# An antibody Fv against bovine ABR

The target is bovine active breakpoint cluster region-related protein (ABR): VKISVVTKRERSKVPYIVRQCVEEVEKRGIEEVGIYRISGVATDIQALKAVFDANNKDILLMLSDMDINAIAGTLKLYFRELPEPLLTDRLYPAFMEGIALSDPAAKENCMMHLLRSLPDPNLITFLFLLEHLKRVAEKEPVNKMSLHNLATVFGPTLLRPSEVESKAHLTSAADIWSHDVMAQVQVLLYYLQHPPISF

The starting Fv is: VH: EVQLVQSGGGLVKPGGSLRLSCAASGFTFSDYYMNWVRQAPGKGLEWVSYISYSGDYTYYADSVKGRFTISRDNAKNSLYLQMNSLRAEDTAVYYCARELYGVDYYDAFDIWGQGTMVTVSS VL: DIQMTQSPSSVSASIGDRVTITCRASQSISSYLNWYQQKPGKAPKLLIYAASSLQSGVPSRFSGSGSGTYFTLTISSLQAEDFAVYFCQQYYSTPYTFGGGTKVDIK

The two are predicted to dock like this:
Amino acid sequence: VKISVVTKRERSKVPYIVRQCVEEVEKRGIEEVGIYRISGVATDIQALKAVFDANNKDILLMLSDMDINAIAGTLKLYFRELPEPLLTDRLYPAFMEGIALSDPAAKENCMMHLLRSLPDPNLITFLFLLEHLKRVAEKEPVNKMSLHNLATVFGPTLLRPSEVESKAHLTSAADIWSHDVMAQVQVLLYYLQHPPISF
Amino acid sequence: EVQLVQSGGGLVKPGGSLRLSCAASGFTFSDYYMNWVRQAPGKGLEWVSYISYSGDYTYYADSVKGRFTISRDNAKNSLYLQMNSLRAEDTAVYYCARELYGVDYYDAFDIWGQGTMVTVSS
Amino acid sequence: DIQMTQSPSSVSASIGDRVTITCRASQSISSYLNWYQQKPGKAPKLLIYAASSLQSGVPSRFSGSGSGTYFTLTISSLQAEDFAVYFCQQYYSTPYTFGGGTKVDIK
């Protein structure tokens, strides 16, 4: 289900699963070594996601008791399973062109324009996540997660080509993913280093 | 000197229409979701509506849905509330408000207009 | 819709007193709660967001706590400028709803 549909249905601006997982990581995970890089237990992740999908009244209790790496994993899973990536597959070619620009002023203008081209629910959710990841990176001396580490984890998760785009470029999915993964990482890294919310 | 300056209130008969305006200055208006909140005389606060960055996404309290329309003009740094089919229970001071945002994700209203009185009376 | 119940409706207090105001939600709202101060004839002013985070420029004598369904705003040592009406507001989901307000008066 697309972000805009989820937020309309929940009557929220950012999906509750995103808000709650980020809140818990802010409380107990900001100093966790390898947060977002270390995999949580898969059955815990699926159980927590099922509780969110059912809007179970015990969500807060389950969050408080669950391993923080499973909570981080649940957030990653949510974004990975979106039918359209957070940064949209429609804008994927434009993001790939924008990050490849060599002139710094042209790149900045392009990259900021692309964010403004997102549907507003996607944009506000991305800004919410971006600020969180920045705060995680500020604690790198303790948690060992740099901006680059976080971009590596989240870049390919948030920005993916459409099926049509993938087929048009290569004869195998493995080739397109390995080339594009580096660029996808660079897109997220760019926004982490040049945050648009310094308004 | 971030501020929101309101205009457009007044006295109107039941069934009438009125348009409220809210002019923003001192900040990049298009970077914020905007809200209307009202307060009936001697009563508490009631959220009325919000509008997204681009204006493409709008939401309303049930009490005003179908009668009120929130809009924005980002080129003019202005927020509007078109109020149609007004009723006596719509009598209130109407505030525009800017949303605070960030990693904590707030629908916290950090900057408010001065308020505009709307009186619906026969 | 999420109903917010605020108590007490009013309190008389002296400068220097500790004042505590409570807010209960009809369902869990996690930590998605704001506190506002409103003086007569003025727009509300944001004090606390996310249940416990102090807004920039707000004195440290104001503090907030709570999660789930029960929240408090505390003024540790009341000052002359603190006599006002205080509102809680949930932002867990639309419609965003406010408590009924608590008037803090000079004794």
């Amino acid at each position: 289900v697309k972000i805009s549909v989820v937020t309309k249905r929940e009557r929220s601006k950012v999906p509750y699963i995103v808000r709650q997982c980020v809140e818990e990581v802010e409380k107990r995970g900001i100093e966790e070594v390898g947060i977002y890089r270390i995999s949580g237990v898969a059955t815990d992740i699926q159980a927590l996601k099922a509780v969110f999908d059912a809007n179970n009244k015990d969500i807060l209790l389950m969050l408080s008791d669950m391993d923080i790496n499973a909570i981080a994993g649940t957030l990653k899973l949510y974004f990975r399973e979106l039918p359209e990536p957070l940064l949209t597959d429609r804008l994927y070619p434009a993001f790939m062109e924008g990050i490849a620009l060599s002139d710094p002023a042209a790149k900045e203008n392009c990259m900021m324009h692309l964010l403004r081209s997102l549907p507003d629910p996607n944009l506000i959710t991305f800004l919410f996540l971006l600020e969180h990841l920045k705060r995680v990176a500020e604690k790198e001396p303790v948690n060992k997660m740099s901006l680059h580490n976080l971009a590596t984890v989240f870049g390919p998760t948030l920005l993916r080509p459409s099926e049509v785009e993938s087929k048009a470029h290569l004869t195998s999915a493995a080739d397109i993913w390995s080339h594009d993964v580096m660029a996808q990482v660079q897109v997220l890294l760019y926004y982490l280093q040049h945050p648009p919310i310094s308004f | 000197e971030v501020q929101l300056v309101q205009s457009g209130g007044g006295l109107v008969k039941p069934g009438g229409s009125l348009r409220l305006s809210c002019a923003a200055s001192g900040f990049t208006f298009s970077d914020y979701y905007m809200n209307w909140v009202r307060q009936a005389p001697g009563k508490g606060l009631e959220w009325v509506s919000y509008i997204s960055y681009s204006g493409d996404y709008t939401y309303y309290a049930d009490s005003v849905k179908g009668r009120f329309t929130i809009s924005r003009d980002n080129a003019k740094n202005s927020l509007y509330l078109q109020m149609n089919s007004l009723r006596a229970e719509d009598t209130a001071v109407y505030y525009c408000a800017r949303e605070l945002y960030g990693v904590d994700y707030y629908d916290a209203f950090d900057i408010w207009g001065q308020g505009t009185m709307v009186t619906v009376s026969s | 819709d999420i109903q917010m119940t605020q108590s007490p409706s009013s309190v008389s207090a002296s400068i220097g007193d500790r004042v505590t105001i409570t807010c209960r939600a009809s369902q869990s709202i996690s930590s998605y709660l704001n506190w506002y101060q409103q003086k007569p004839g003025k727009a509300p002013k944001l004090l606390i967001y996310a249940a416990s985070s102090l807004q920039s420029g707000v004195p440290s004598r104001f503090s907030g706590s709570g999660s789930g369904t029960y929240f408090t705003l505390t003024i540790s040592s009341l000052q002359a400028e603190d006599f006002a009406v205080y509102f809680c507001q949930q932002y867990y989901s639309t419609p965003y709803t406010f408590g009924g307000g608590t008037k803090v008066d000079i004794k």

Numbering runs sequentially along each chain. Antibody residues are marked heavy or light; all others belong to ABR. The site includes a basic loop bearing Arg11 and Lys13, a helix with Arg19, Gln20 and Glu23, and a helical surface running from Arg116 and Asp120 past hydrophobic Ile124 and Phe128 to Arg135. Nothing here is measured: both structures and binding effects are computational predictions.

Each mutant is built on the reference, the best design so far, and compared with it.

## Around Lys13 and Phe128

The first mutant has glutamine in place of heavy Ser30, asparagine in place of heavy Ser54, and lysine in place of both heavy Tyr105 and light Ser30. The heavy serines respectively graze Arg116 and hydrogen-bond to Asp120, the tyrosine lies against Lys13, Val14, Ile124 and Phe128, and the light serine bonds to Gln20 and Glu23.

Computationally, this mutant binds less favorably than the reference. It has no reliable pose to inspect, though lysine plausibly suits a greasy patch beside Lys13 poorly.

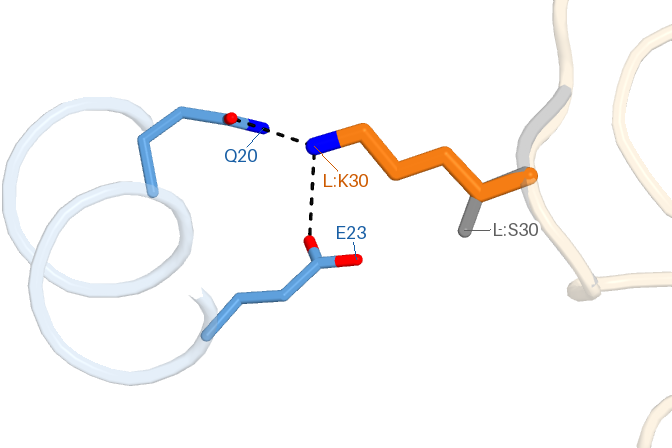
Lysine in place of light Ser30 near Gln20 and Glu23, with the old side chain overlaid in gray, the new in orange and target residues in blue. Here and below, any dashes link polar atoms that lie close in one sampled model; the description keeps to bonds found in a majority of the models.

Next come histidine in place of heavy Tyr57, phenylalanine in place of heavy Tyr105, tryptophan in place of light Tyr91 and glutamine in place of light Tyr96. Heavy Tyr57 rests on Asp120 and Pro121, heavy Tyr105 covers the hydrophobic patch, and the light pair brush Arg19 and Lys13, respectively.

In the model, this looks like a step backward. Its placement is too uncertain for contacts to explain why, and the starting design stays.

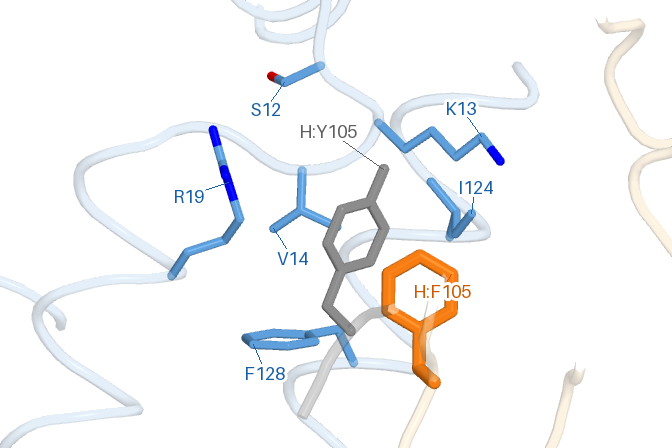
Phenylalanine in place of heavy Tyr105, among Lys13, Val14, Ile124 and Phe128.

## Heavy CDR3 and light CDR1

One mutant puts aspartate in place of heavy Tyr59, which skims Lys8, and valine, leucine, serine and asparagine in place of heavy Tyr101, Gly102, Val103 and Asp104. In that loop, the tyrosine contacts Ile197 and Phe199, the glycine has no steady partner, the old valine meets Glu131 and Arg135, and the aspartate pairs with Arg135.

The calculations indicate that these mutations favor complex formation, and all are carried forward. Heavy Asp59 and heavy Asp62 now form salt bridges with Arg11, which light Asp1 releases. Heavy Val101 keeps Phe199, heavy Ser103 keeps Glu131, heavy Asn104 hydrogen-bonds to Arg135, and heavy Leu102 remains unengaged. The acidic setting for Arg11 may help, but no mutation is isolated.

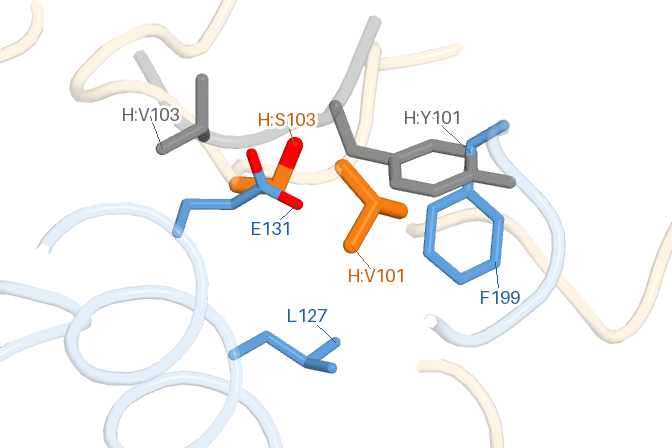
Serine in place of heavy Val103 and valine in place of heavy Tyr101, overlaid near Leu127, Glu131 and Phe199.

Now take glycine in place of heavy Asn104, tryptophan in place of light Tyr32 and alanine in place of light Asn34. The heavy asparagine holds Arg135, the tyrosine leans on Arg19, and the light asparagine makes no lasting contact.

Predicted affinity decreases. Light Trp32 reaches both Arg19 and Phe128, while heavy Gly104 gives up the Arg135 bond. The added packing may come at the cost of disturbing the antibody's own loops.

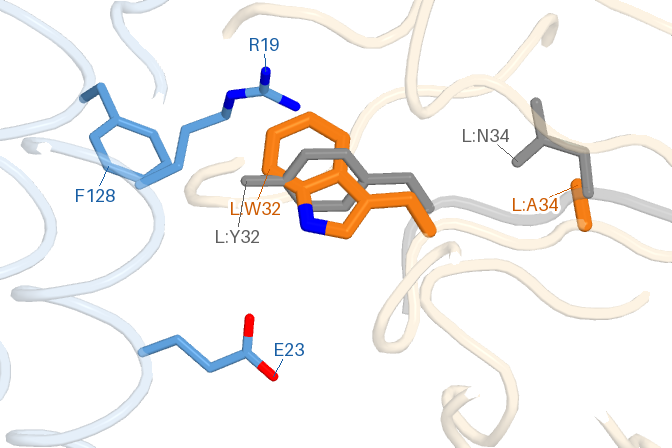
Tryptophan in place of light Tyr32 and alanine in place of light Asn34, with Arg19, Glu23 and Phe128.

Glycine in place of heavy Asn104 is then combined with serine in place of heavy Tyr106, which has no steady partner, and tyrosine in place of light Ser30, which bonds to Glu23.

The modelled complex is probably more loosely bound, so the reference stands. Light Tyr30 trades the hydrogen bond for packing against Gln20 and Glu23, and heavy Tyr53 leaves Ile124. That polar edge may prefer a small hydroxyl side chain.

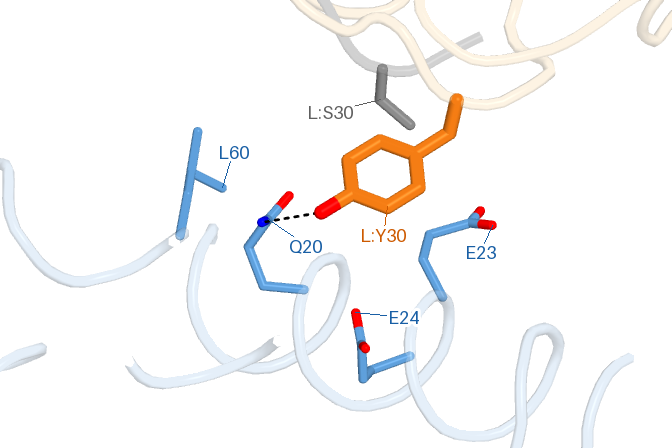
Tyrosine in place of light Ser30, near Gln20, Glu23 and Glu24.

Another mutant pairs arginine in place of the unengaged heavy Leu102 with glycine in place of heavy Asn104, the partner of Arg135.

It is expected to surpass the reference in binding by a wide margin, and replaces it. Heavy Arg102 lies against Ile197, heavy Gly104 grazes Ile124 and Phe128, and heavy Tyr106 takes over hydrogen bonding to Arg135. Glycine may let the loop settle differently; if so, its companion mutations masked that benefit in the previous two mutants.

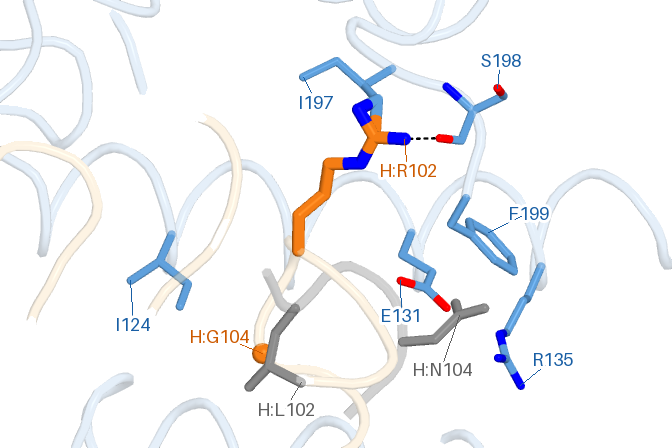
Arginine in place of heavy Leu102 and glycine in place of heavy Asn104, with Ile124, Arg135 and Ile197.

## Around Asp120 and Arg116

Serine in place of heavy Asp56, which brushes Asp120, comes with leucine in place of heavy Arg102, the neighbor of Ile197.

Computationally, the mutant binds comparably to the reference and is not adopted. Heavy Ser56 has no steady contact, while heavy Leu102 finds Ser198 and Phe199. Arginine thus seems dispensable, pointing tentatively to glycine as the source of the preceding gain.

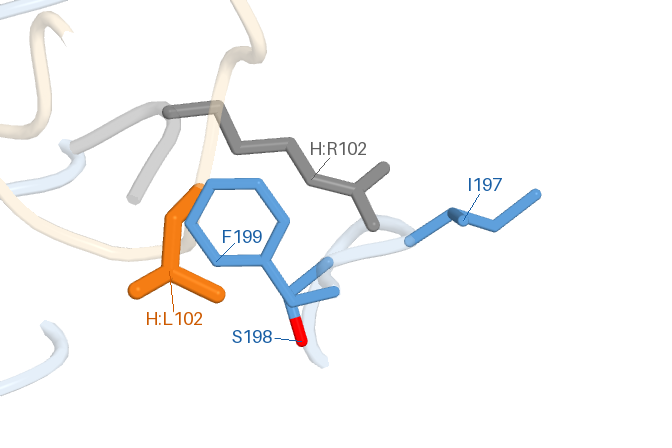
Leucine in place of heavy Arg102, beside Ile197, Ser198 and Phe199.

Serine in place of heavy Asp56 next accompanies arginine in place of heavy Ser54, whose backbone and hydroxyl both bond to Asp120.

Honestly, the prediction looks like a wash, and the reference stays. Heavy Arg54 makes a salt bridge with Asp120 and bonds to the Leu118 backbone, and heavy Ser56 bonds to Asp120, but heavy Tyr57 slips off that aspartate. Desolvating and ordering an arginine may cost what its bonds return.

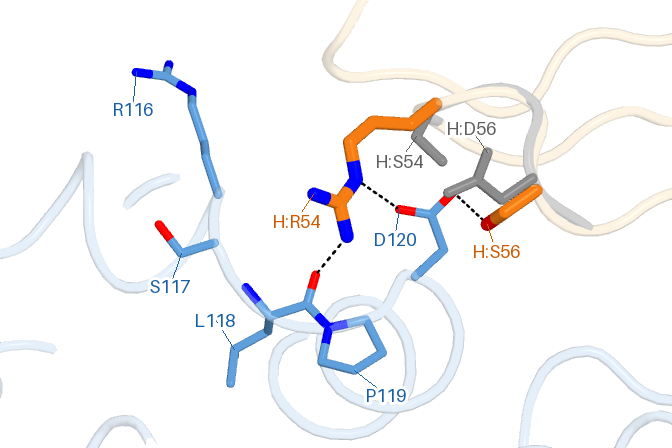
Arginine in place of heavy Ser54 and serine in place of heavy Asp56, along Arg116 to Asp120.

The next mutant has serine in place of both heavy Asp31 and heavy Asp56, plus glutamate in place of heavy Asp107. The first aspartate skims Arg116 and Ile197, the second skims Asp120, and the third forms a salt bridge with Lys13.

The calculations indicate that this set disfavors complex formation. Heavy Ser31 bonds to Arg116, but heavy Glu107 touches Lys13 without the salt bridge. Its extra methylene probably misplaces the carboxylate.

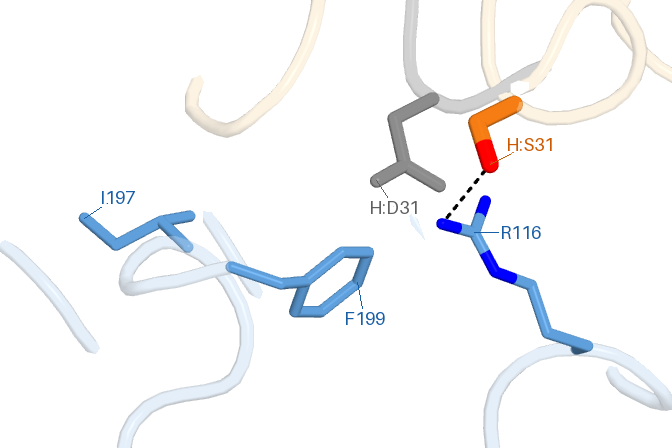
Serine in place of heavy Asp31, with Arg116, Ile197 and Phe199.

## Light CDR3 and the heavy loops

The same serines in place of heavy Asp31 and heavy Asp56 now join tyrosine in place of light Thr94, which hydrogen-bonds to the Arg11 backbone.

Predicted affinity increases, and this becomes the reference. Light Tyr94 lies against Arg11 and bonds to it backbone to backbone. Heavy Ser31 bonds to the Phe199 backbone, and heavy Val101 gains Lys13 and Ile124. An aromatic ring offers arginine a broad surface, which may explain the gain, though the serines could contribute.

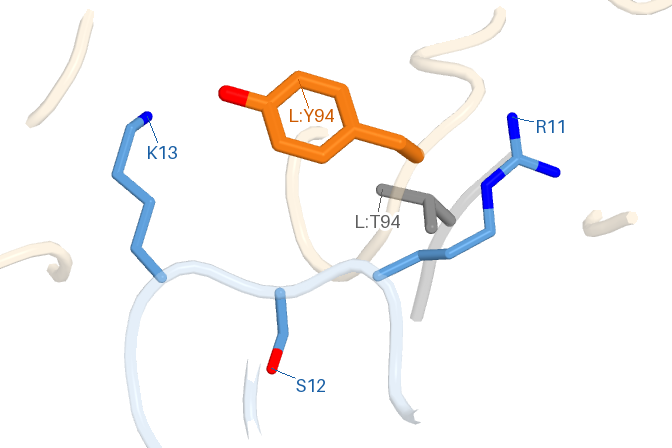
Tyrosine in place of light Thr94, beside Arg11, Ser12 and Lys13.

Then come arginine in place of heavy Ser54 and proline in place of heavy Arg102; neither old residue steadily touches ABR in this reference.

The modelled complex seems just as tightly bound, and neither mutation is kept. The pose shifts, with heavy Arg54 engaging Asp120 and the Arg116 and Leu118 backbones, and heavy Pro102 meeting Phe199. Heavy Tyr33 loses its bond to Asp120 and heavy Tyr57 its packing there, so contacts appear merely to be exchanged.

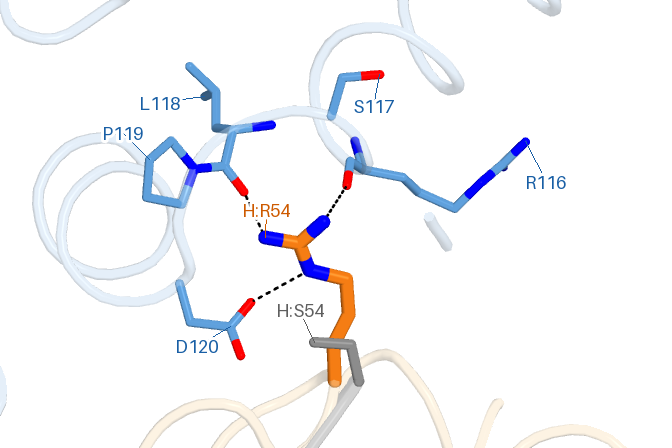
Arginine in place of heavy Ser54, near Arg116, Leu118 and Asp120.

Consider aspartate in place of heavy Tyr106, which grazes Glu131 and Arg135, with glutamate in place of light Ser93, which grazes Glu10 and Arg11.

This mutant is expected to fall short of the reference in binding. Heavy Asp106 finds no partner, and light Glu93 only brushes Arg11. Both target arginines have acidic neighbors, which may discourage additional carboxylates.

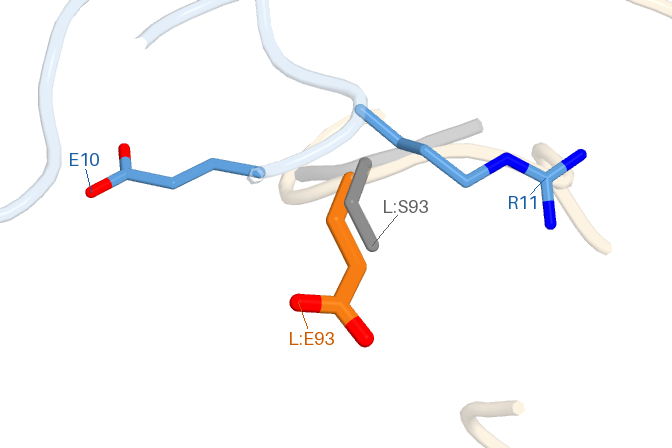
Glutamate in place of light Ser93, near Glu10 and Arg11.

Tyrosine in place of light Pro95, a residue in glancing contact with Arg11, is tested alone.

Computationally, it binds less favorably than the reference. The tyrosine packs against Arg11 and hydrogen-bonds to it, but the pose moves, costing heavy Tyr33 its packing on Lys13 and heavy Tyr53 its packing on Asp120. Proline likely maintains a loop shape that suits the wider interface.

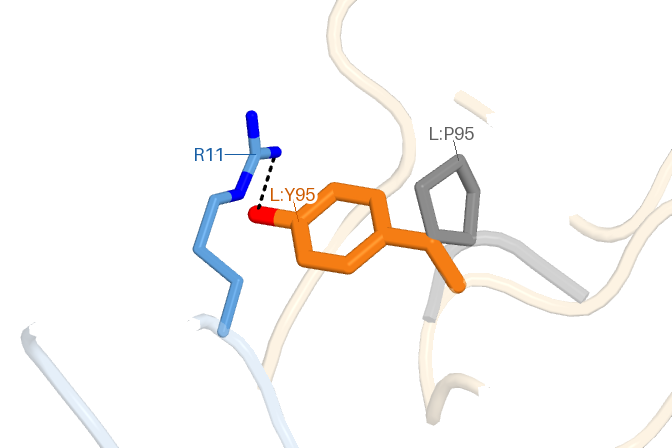
Tyrosine in place of light Pro95, overlaid beside Arg11.

Arginine in place of heavy Ser54 and proline in place of heavy Arg102, both at unengaged positions, return alongside threonine in place of light Tyr94, the ring against Arg11.

The prediction looks like a step backward. The pose shifts, heavy Arg54 again pairs with Asp120, and heavy Pro102 meets Phe199. Light Thr94 hydrogen-bonds to Arg11 but loses the packing. Since the heavy pair alone is neutral, the comparison singles out the tyrosine as valuable.

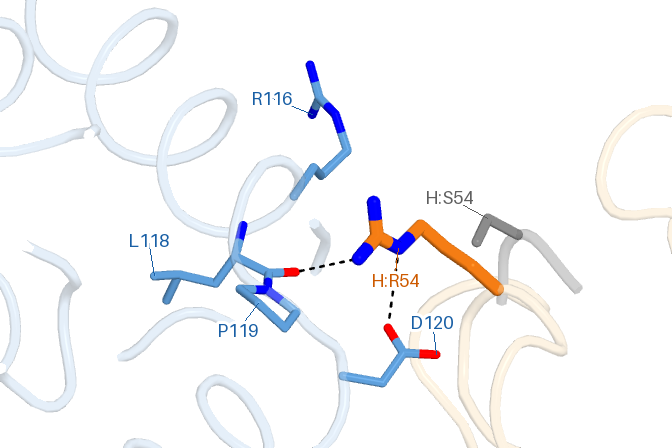
Arginine in place of heavy Ser54, with Arg116, Leu118, Pro119 and Asp120.

## The whole interface

The best design is the mutant that introduces light Tyr94, and it is predicted to bind far better than the start. It carries that tyrosine plus heavy Ser31, Ser56, Asp59, Val101, Arg102, Ser103 and Gly104: VH: EVQLVQSGGGLVKPGGSLRLSCAASGFTFSSYYMNWVRQAPGKGLEWVSYISYSGSYTDYADSVKGRFTISRDNAKNSLYLQMNSLRAEDTAVYYCARELVRSGYYDAFDIWGQGTMVTVSS VL: DIQMTQSPSSVSASIGDRVTITCRASQSISSYLNWYQQKPGKAPKLLIYAASSLQSGVPSRFSGSGSGTYFTLTISSLQAEDFAVYFCQQYYSYPYTFGGGTKVDIK

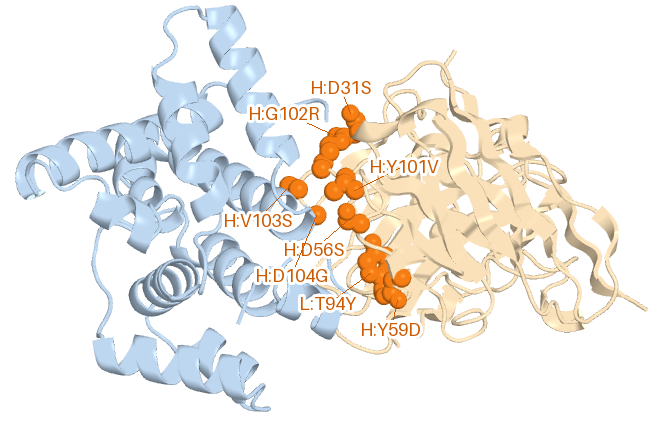
The final complex, with ABR pale blue, the Fv pale orange and side chains that differ from the start as orange spheres.

The predictions favor well-placed acids and aromatic rings around ABR's basic loop: heavy Asp59 and light Tyr94 for Arg11, and heavy Glu99, Asp107 and Tyr33 for Lys13. Ile124 and Phe128 take hydrophobic cover from heavy Val101 and Tyr105, apparently helped by glycine at heavy 104. Asp120 is held by the hydroxyls of heavy Tyr33 and Ser52, Arg19 by the rings of light Tyr32 and Tyr92, and Glu23 by light Ser30. Heavy positions 54, 56 and 102 appear tolerant.

The predictions argue against tyrosine at light 95 or losing the ring at light 94. Less directly, they discourage lengthening heavy Asp107, putting a charge at heavy 105, or adding acids at heavy 106 and light 93. A new local contact is favored only if it outweighs what the rest of the interface gives up.